Mutations in a minibinder against a nonribosomal peptide synthetase

The target was a nonribosomal peptide synthetase from Bacillales, possibly a single domain of it.

Target sequence: MQFSKIKKRYESFLCKKLQGRVKLYATTYRKAHDNPASIWLTLDKQKILNADDLSFIVPRNILYAQLKEQHTLKPIPYNRDFNVMLGSPERRALVDAYDLAEATLMDRGNFESFYLYEAIIHYTQFPIEESLLSENVLIQALSMFDYRIGKRRLQNLNIDRAHPTIQQFYQIRCEAEGI

Starting binder sequence: MRKLTPAERMRLYPEAKRLFFLAVDSSDPSKVSYSEARRYASDVFPGEEGDRIFRRAARDAGVKERR

Predicted structure:
Amino acid sequence: MQFSKIKKRYESFLCKKLQGRVKLYATTYRKAHDNPASIWLTLDKQKILNADDLSFIVPRNILYAQLKEQHTLKPIPYNRDFNVMLGSPERRALVDAYDLAEATLMDRGNFESFYLYEAIIHYTQFPIEESLLSENVLIQALSMFDYRIGKRRLQNLNIDRAHPTIQQFYQIRCEAEGI
Amino acid sequence: MRKLTPAERMRLYPEAKRLFFLAVDSSDPSKVSYSEARRYASDVFPGEEGDRIFRRAARDAGVKERR
């Protein structure tokens, strides 16, 4: 799906108070229109969510290297049978450190563009209730601006323990609605 | 051939990245290739969408297709 179609569809779901104020942008590679390198949202021309691959991958790699050193993780012993390598305790430990590095960045509100792109597609193609109740941070955050979620529903949400991005988007929506 | 959903793609993408740890963090990374990792992933990443996801994940991990 071309980004211009995704942008148009996404922005059509914005509540009235945020229409024209929240905008979706991407930098896309040539010949890969559905594979952006950077995606971001603005509110009144200020970035409120940024998913830039370079800004995610570099700090992720730094943190992963630090976790490897901190825990004295060993390289995966080579074996010509990949199933042996895939099942090794060394691989499990490295995967856990890598996943923790990525989770740490996402908990800080830094995201890889792949996940924001897919979250937008999911949000625009599936029922709004699934997005509102989603365990995916980006999908749930996107639902906060949706015109199908009314003021009464917003006031009854409990976001005290939600991810900071969800809390930020909730606050933006509440301010726009005067609640 | 059925296209993957956003949820399926979001689940598969980190798995593809984890396969490239064999190329980056093994005791002999020169013996781990893109083609070998792709073969192990083929049952998980079928078709053109799988190939696209796998190539993106390999690029993120710094793995070359002709290693």
């Amino acid at each position: 799906m071309q980004f211009s179609k995704i942008k148009k569809r996404y922005e059509s779901f914005l509540c009235k108070k945020l229409q024209g104020r929240v905008k979706l942008y991407a930098t896309t590679y040539r010949k890969a229109h559905d594979n952006p390198a950077s995606i971001w949202l603005t509110l009144d021309k200020q970035k409120i969510l940024n998913a830039d691959d370079l800004s995610f991958i570099v700090p992720r790699n730094i943190l992963y290297a630090q976790l490897k050193e901190q825990h004295t993780l060993k390289p995966i012993p080579y074996n010509r049978d990949f199933n042996v390598m895939l099942g090794s305790p060394e691989r499990r430990a490295l995967v856990d450190a890598y996943d923790l590095a990525e989770a740490t960045l996402m908990d800080r509100g830094n995201f890889e563009s792949f996940y924001l792109y897919e979250a937008i597609i999911h949000y625009t193609q599936f029922p709004i209730e699934e997005s509102l109740l989603s365990e995916n941070v980006l999908i749930q955050a996107l639902s906060m601006f949706d015109y199908r979620i009314g003021k009464r529903r917003l006031q009854n949400l409990n976001i005290d323990r939600a991810h900071p991005t969800i809390q930020q988007f909730y606050q933006i929506r509440c301010e726009a609605e005067g609640i | 051939m059925r296209k993957l959903t956003p949820a399926e793609r979001m689940r598969l993408y980190p798995e593809a990245k984890r396969l490239f740890f064999l190329a980056v963090d093994s005791s002999d990374p020169s013996k781990v290739s893109y083609s070998e990792a792709r073969r192990y992933a083929s049952d998980v990443f079928p078709g053109e969408e799988g190939d696209r996801i796998f190539r993106r994940a390999a690029r993120d991990a710094g793995v070359k297709e002709r290693r």

All structures and mutation effects were computed, and none was measured by experiment.

Step 1. Predicted affinity annotation (D25L): a large decline from the parent sequence, here the starting binder. In the loop after helix 1, binder D25 had formed a salt bridge with target K68, a hydrogen bond to target Y64 and a backbone hydrogen bond with target I76. Leucine held no stable contact, the binder shifted, and its S26 and S27 lost their hold on target I76 and Y78. The carboxylate probably anchored this loop.

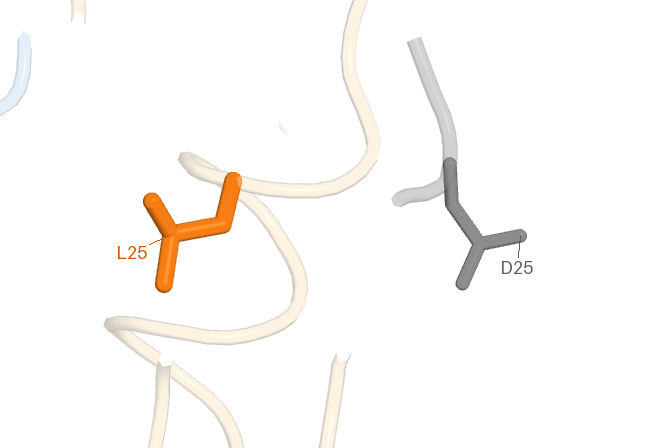
D25L, with the old binder overlaid on the new pose, the old side chain gray and the new one orange; target residues, otherwise blue, are too distant to appear. These views use one predicted model apiece and draw its polar contacts as dashes; a bond that most other predictions lack is treated as absent in the text.

Step 2. What K31L did to predicted binding was essentially nothing, and the parent sequence was kept. Both side chains lay against target Y78, suggesting that this loop contact did not need a charge.

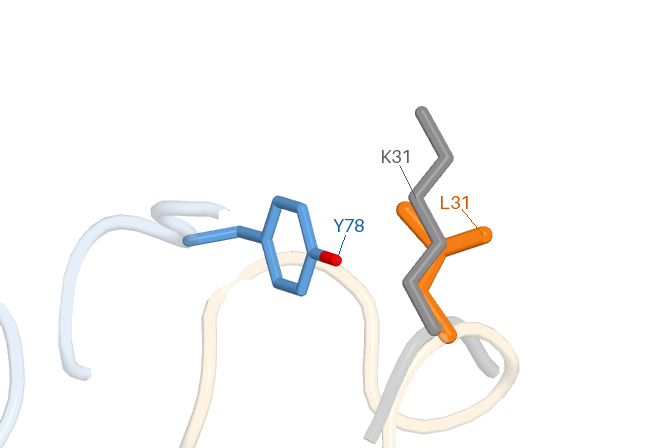
K31L beside target Y78.

Step 3. M10V/P14A seemed to leave predicted affinity intact and was not carried forward. In helix 1, valine reached target Y115 and E118 as methionine had, while alanine, like proline, only grazed target Y115.

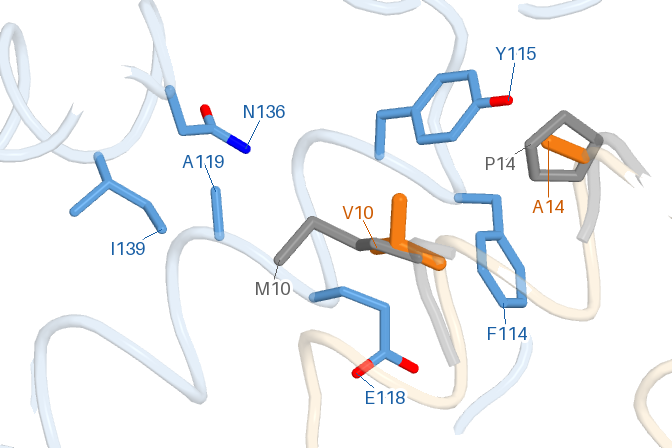
M10V/P14A with target F114, Y115, E118 and A119.

Step 4. In terms of predicted binding, K17F was a setback from the parent sequence. The helix 1 lysine had formed salt bridges with target E102 and E112, despite the nearby positive charge of target R60. Phenylalanine leaned on target Y98 instead, and binder D60 lost its salt bridge to target R60. The aromatic contact apparently could not make up for the lost charge pairing.

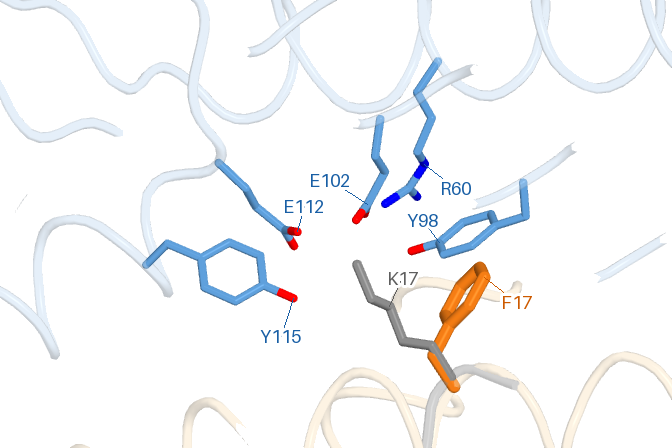
K17F with target R60, Y98, E102 and E112.

Step 5. Predicted affinity annotation (K17Y): a steep decline from the parent sequence. Tyrosine also met target Y98 at the cost of the same salt bridges, again suggesting that this acidic patch preferred a cation. The contacts did not explain why it fared worse than phenylalanine.

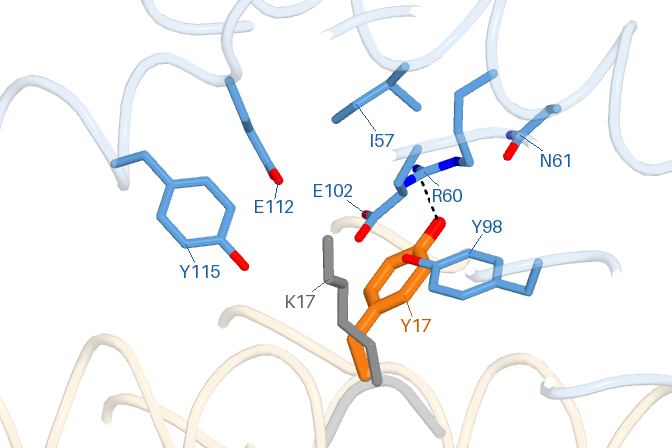
K17Y among target R60, Y98, E102 and E112.

Step 6. What R18P/L22Y did to predicted binding was reduce it sharply. In helix 1, R18 had touched target V95 and paired with target D99, while L22 sat against target F82, M85 and L86. The variant could not be placed reliably. Proline may have disrupted the helix, or tyrosine may have crowded the hydrophobic patch, but neither was tested alone.

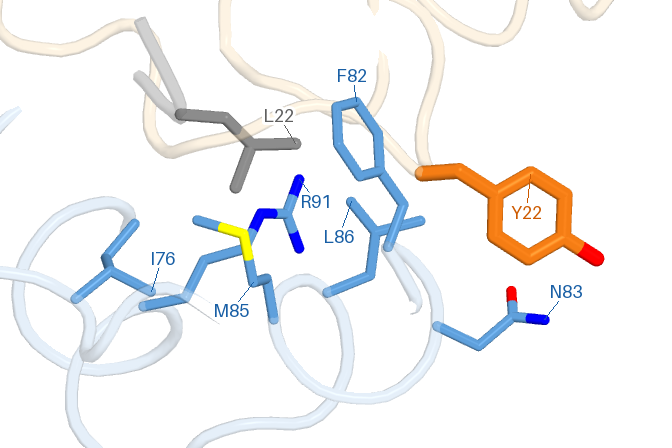
L22Y, with the variant overlaid on the earlier pose, near target I76, F82, M85 and L86.

Step 7. R59V appeared to leave modelled affinity unchanged and was not kept. In helix 3, an arginine that only brushed target Y29 became a valine touching target H33, an exchange that apparently mattered little.

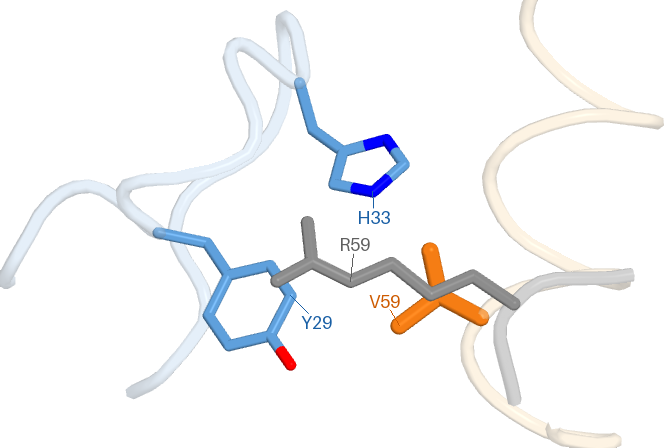
R59V with target Y29 and H33.

Step 8. In terms of computed binding, S27F fell behind the parent sequence. The loop serine had hydrogen bonded to the backbone of target I76 and Y78. Phenylalanine rested against target Y78 and M85, but those bonds were gone, as was the contact of binder D28 with target Y78. The added nonpolar contact probably did not repay the lost loop pairing.

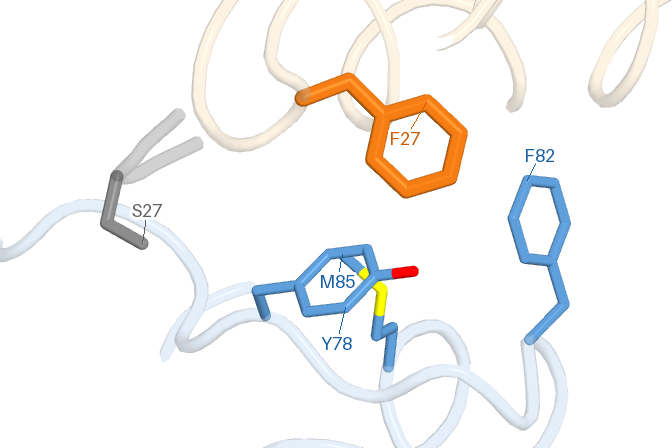
S27F, with the old binder overlaid on the new pose, near target Y78, F82 and M85.

Step 9. Predicted affinity annotation (E36F): an improvement, and the variant became the parent sequence. This helix 2 position touched target F82 both before and after. An aromatic ring was plausibly a better partner for that nonpolar side chain than a glutamate, whose charge is costly to shield from water.

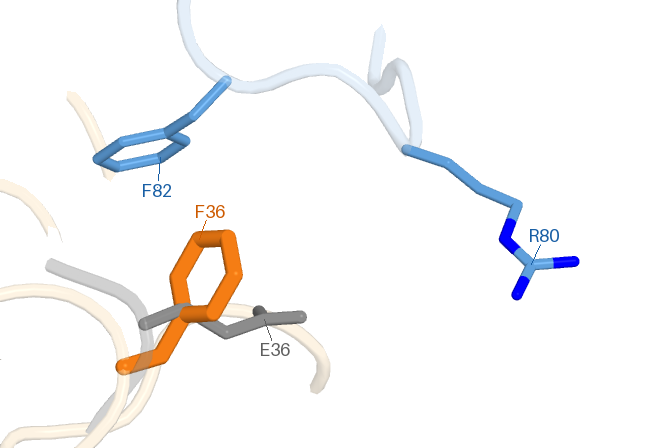
E36F with target R80 and F82.

Step 10. What F21L did to predicted binding was improve it, and it joined E36F in the parent sequence. The helix 1 phenylalanine had contacted target Y64 and Y98. Leucine kept both and also reached target V95, perhaps because its branched shape fitted better. Elsewhere, binder K17 gained contact with target Y98, and binder R52 formed a salt bridge with target E118.

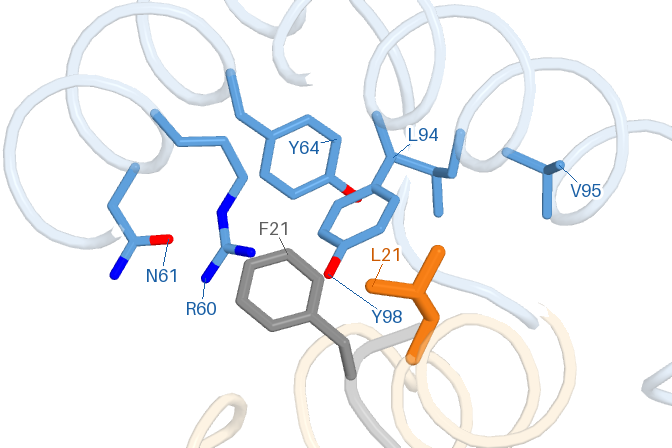
F21L among target Y64, L94, V95 and Y98.

Step 11. A37L/R56A seemed to enhance predicted affinity, and both mutations entered the parent sequence. In helix 2, leucine settled against target F82, which alanine had scarcely reached. In helix 3, A56 still touched target F114 but gave up the arginine's hydrogen bonds to target N35 and S113 and its salt bridge with target D53. Fuller coverage of target F82 may have helped, as may shedding a long charged side chain, but the two effects were not separated.

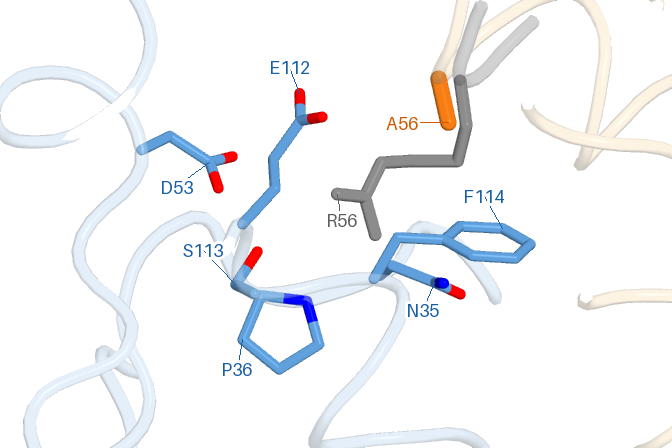
R56A with target N35, D53, S113 and F114.

Step 12. In terms of predicted binding, R9S/S27D was neither a gain nor a loss, and the parent sequence stood. In helix 1, S9 still touched target F114 and E118 but lacked the arginine's salt bridge to the latter. In the loop, D27 preserved the bonds to target I76 and Y78 and added contact with target P77. The salt bridge looked dispensable, unless the mutations offset each other.

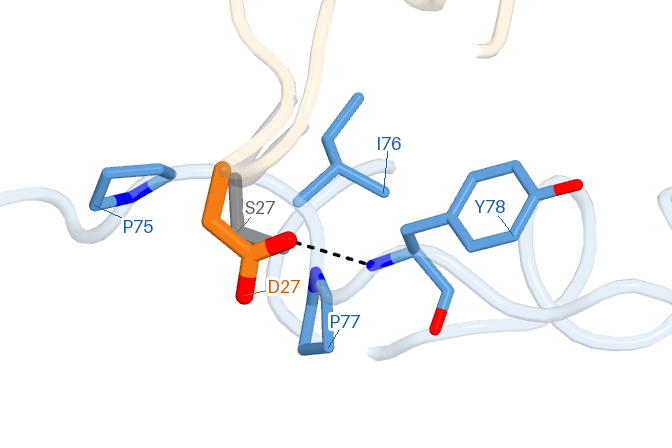
S27D beside target P75, I76, P77 and Y78.

Step 13. Predicted affinity annotation (L22I): no real departure from the parent sequence, which was retained. From helix 1, isoleucine met target I76, F82, M85, L86 and R91 just as leucine had, so this largely hydrophobic patch appeared to accept either shape.

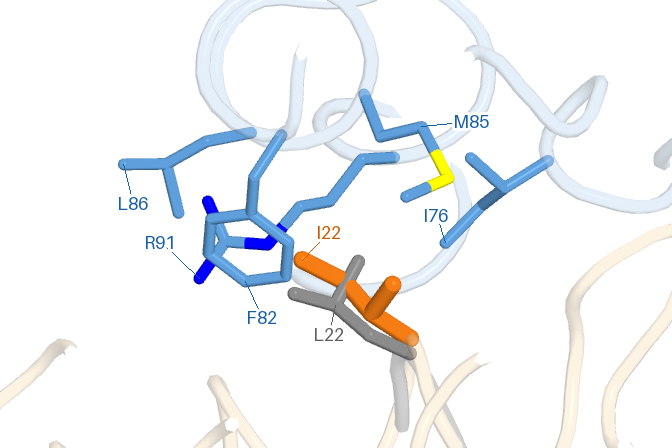
L22I with target I76, F82, M85, L86 and R91.

Step 14. What S27H did to computed binding was negligible, and it was set aside. Histidine lost the hydrogen bond to target Y78 but lay against target P75 and P77. Unlike phenylalanine at this position, it preserved the backbone pairing with target I76.

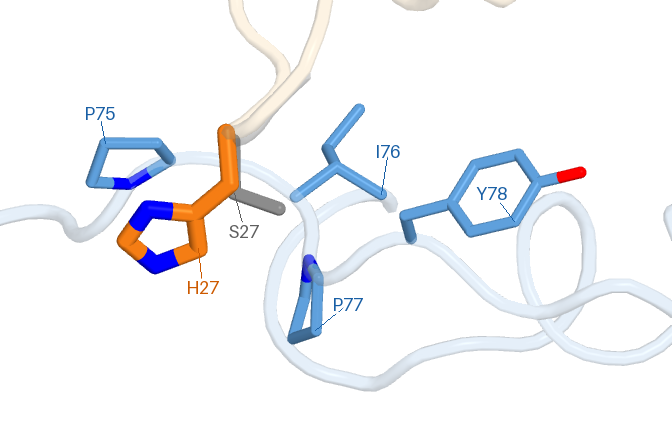
S27H beside target P75, I76, P77 and Y78.

Step 15. S27M seemed to leave predicted affinity intact and was not adopted. Methionine likewise traded the bond to target Y78 for contact with target P75 and P77. Every tolerated replacement of binder S27 kept the backbone bond with target I76, which suggested that this bond mattered more than the side chain.

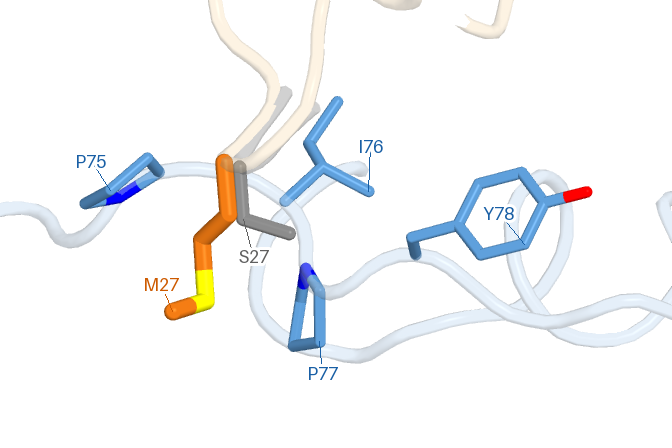
S27M beside target P75, I76, P77 and Y78.

Step 16. In terms of modelled binding, R18H/K31I was about level with the parent sequence, which stayed in place. In helix 1, histidine replaced the salt bridge to target D99 with a hydrogen bond, touched target V95 and Y98, and made a backbone hydrogen bond with target R91. In the loop, I31 kept the contact with target Y78, though binder D28 and V32 lost theirs. Gains and losses may have balanced.

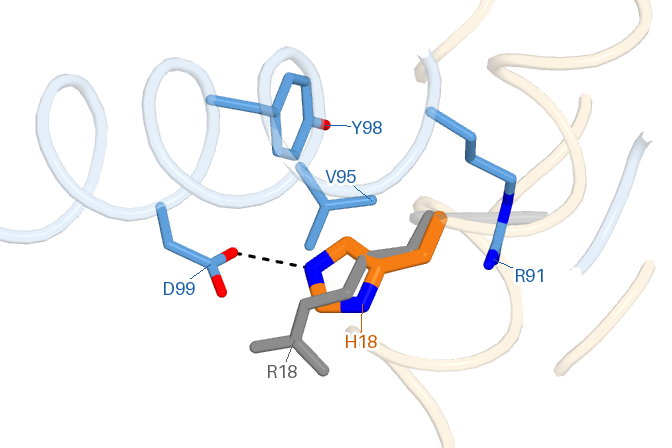
R18H with target R91, V95, Y98 and D99.

Step 17. Predicted affinity annotation (R9I/K17A): a large decline from the parent sequence. Helix 1 lost the salt bridges from R9 to target E118 and from K17 to target E102 and E112. Neither new residue made lasting contact, and the binder took a different pose. Earlier steps pointed to the lysine as the likelier cause, though neither mutation was tested alone.

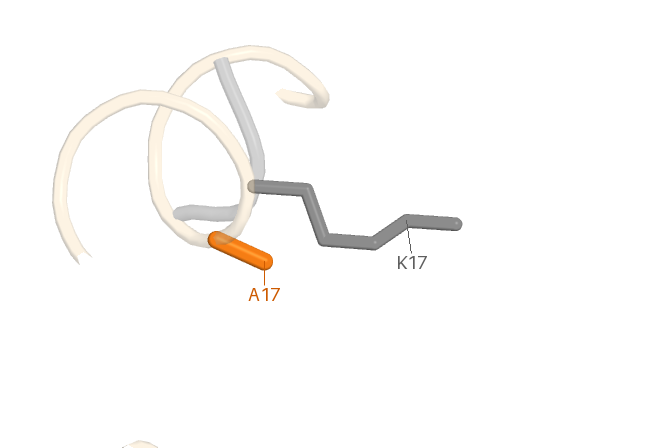
K17A, with the old binder overlaid on the new pose and no target residue near enough to draw.

Step 18. What Y13V/K17T did to predicted binding was reduce it. In helix 1, Y13 had hydrogen bonded to target E112 and lain across target F114 and Y115, whereas valine reached only F114. T17 still touched target Y98 but could not form the lysine's salt bridges. Both mutations removed a partner of target E112, so either could have contributed.

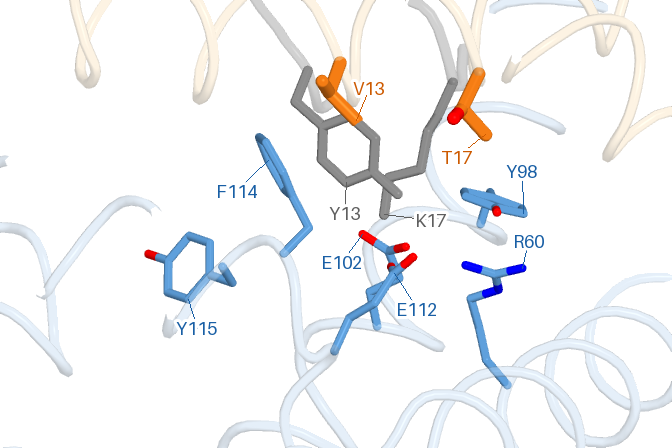
Y13V/K17T with target Y98, E102, E112, F114 and Y115.

The best design overall was the parent sequence from step 11. It carried F21L/E36F/A37L/R56A, had a confidently modelled interface and was predicted to bind far better than the starting binder.

Final binder sequence: MRKLTPAERMRLYPEAKRLFLLAVDSSDPSKVSYSFLRRYASDVFPGEEGDRIFRAAARDAGVKERR

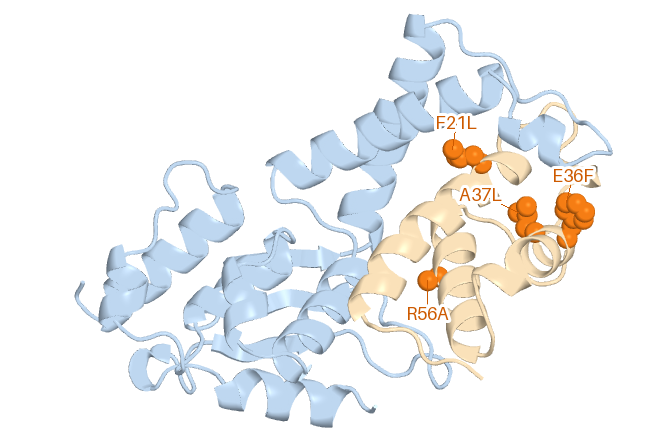
The whole final complex, with the target pale blue, the binder pale orange and the side chains of F21L/E36F/A37L/R56A as orange spheres.

Against this target, the predictions favored a binder with charged anchors and well-fitted hydrophobic contacts. The apparent anchors were lysine at binder position 17, facing target E102 and E112, and aspartate at 25, facing target Y64 and K68. Between them, leucine was preferred to phenylalanine at 21, against target Y64, V95 and Y98, and either leucine or isoleucine served at 22. Target F82 was best met by phenylalanine at binder position 36 and leucine at 37, the latter tested only together with alanine at 56. Tyrosine at 13 and the backbone pairing of binder residue 27 with target I76 also looked worth preserving, while binder positions 10, 14, 31 and 59 tolerated the replacements tried.

The predictions disfavored uncharged replacements of either anchor, a residue at 27 that broke the loop pairing, and the combination of proline at 18 with tyrosine at 22. Nonpolar side chains appeared most useful where they met a nonpolar target surface and left the anchors and the loop pairing undisturbed.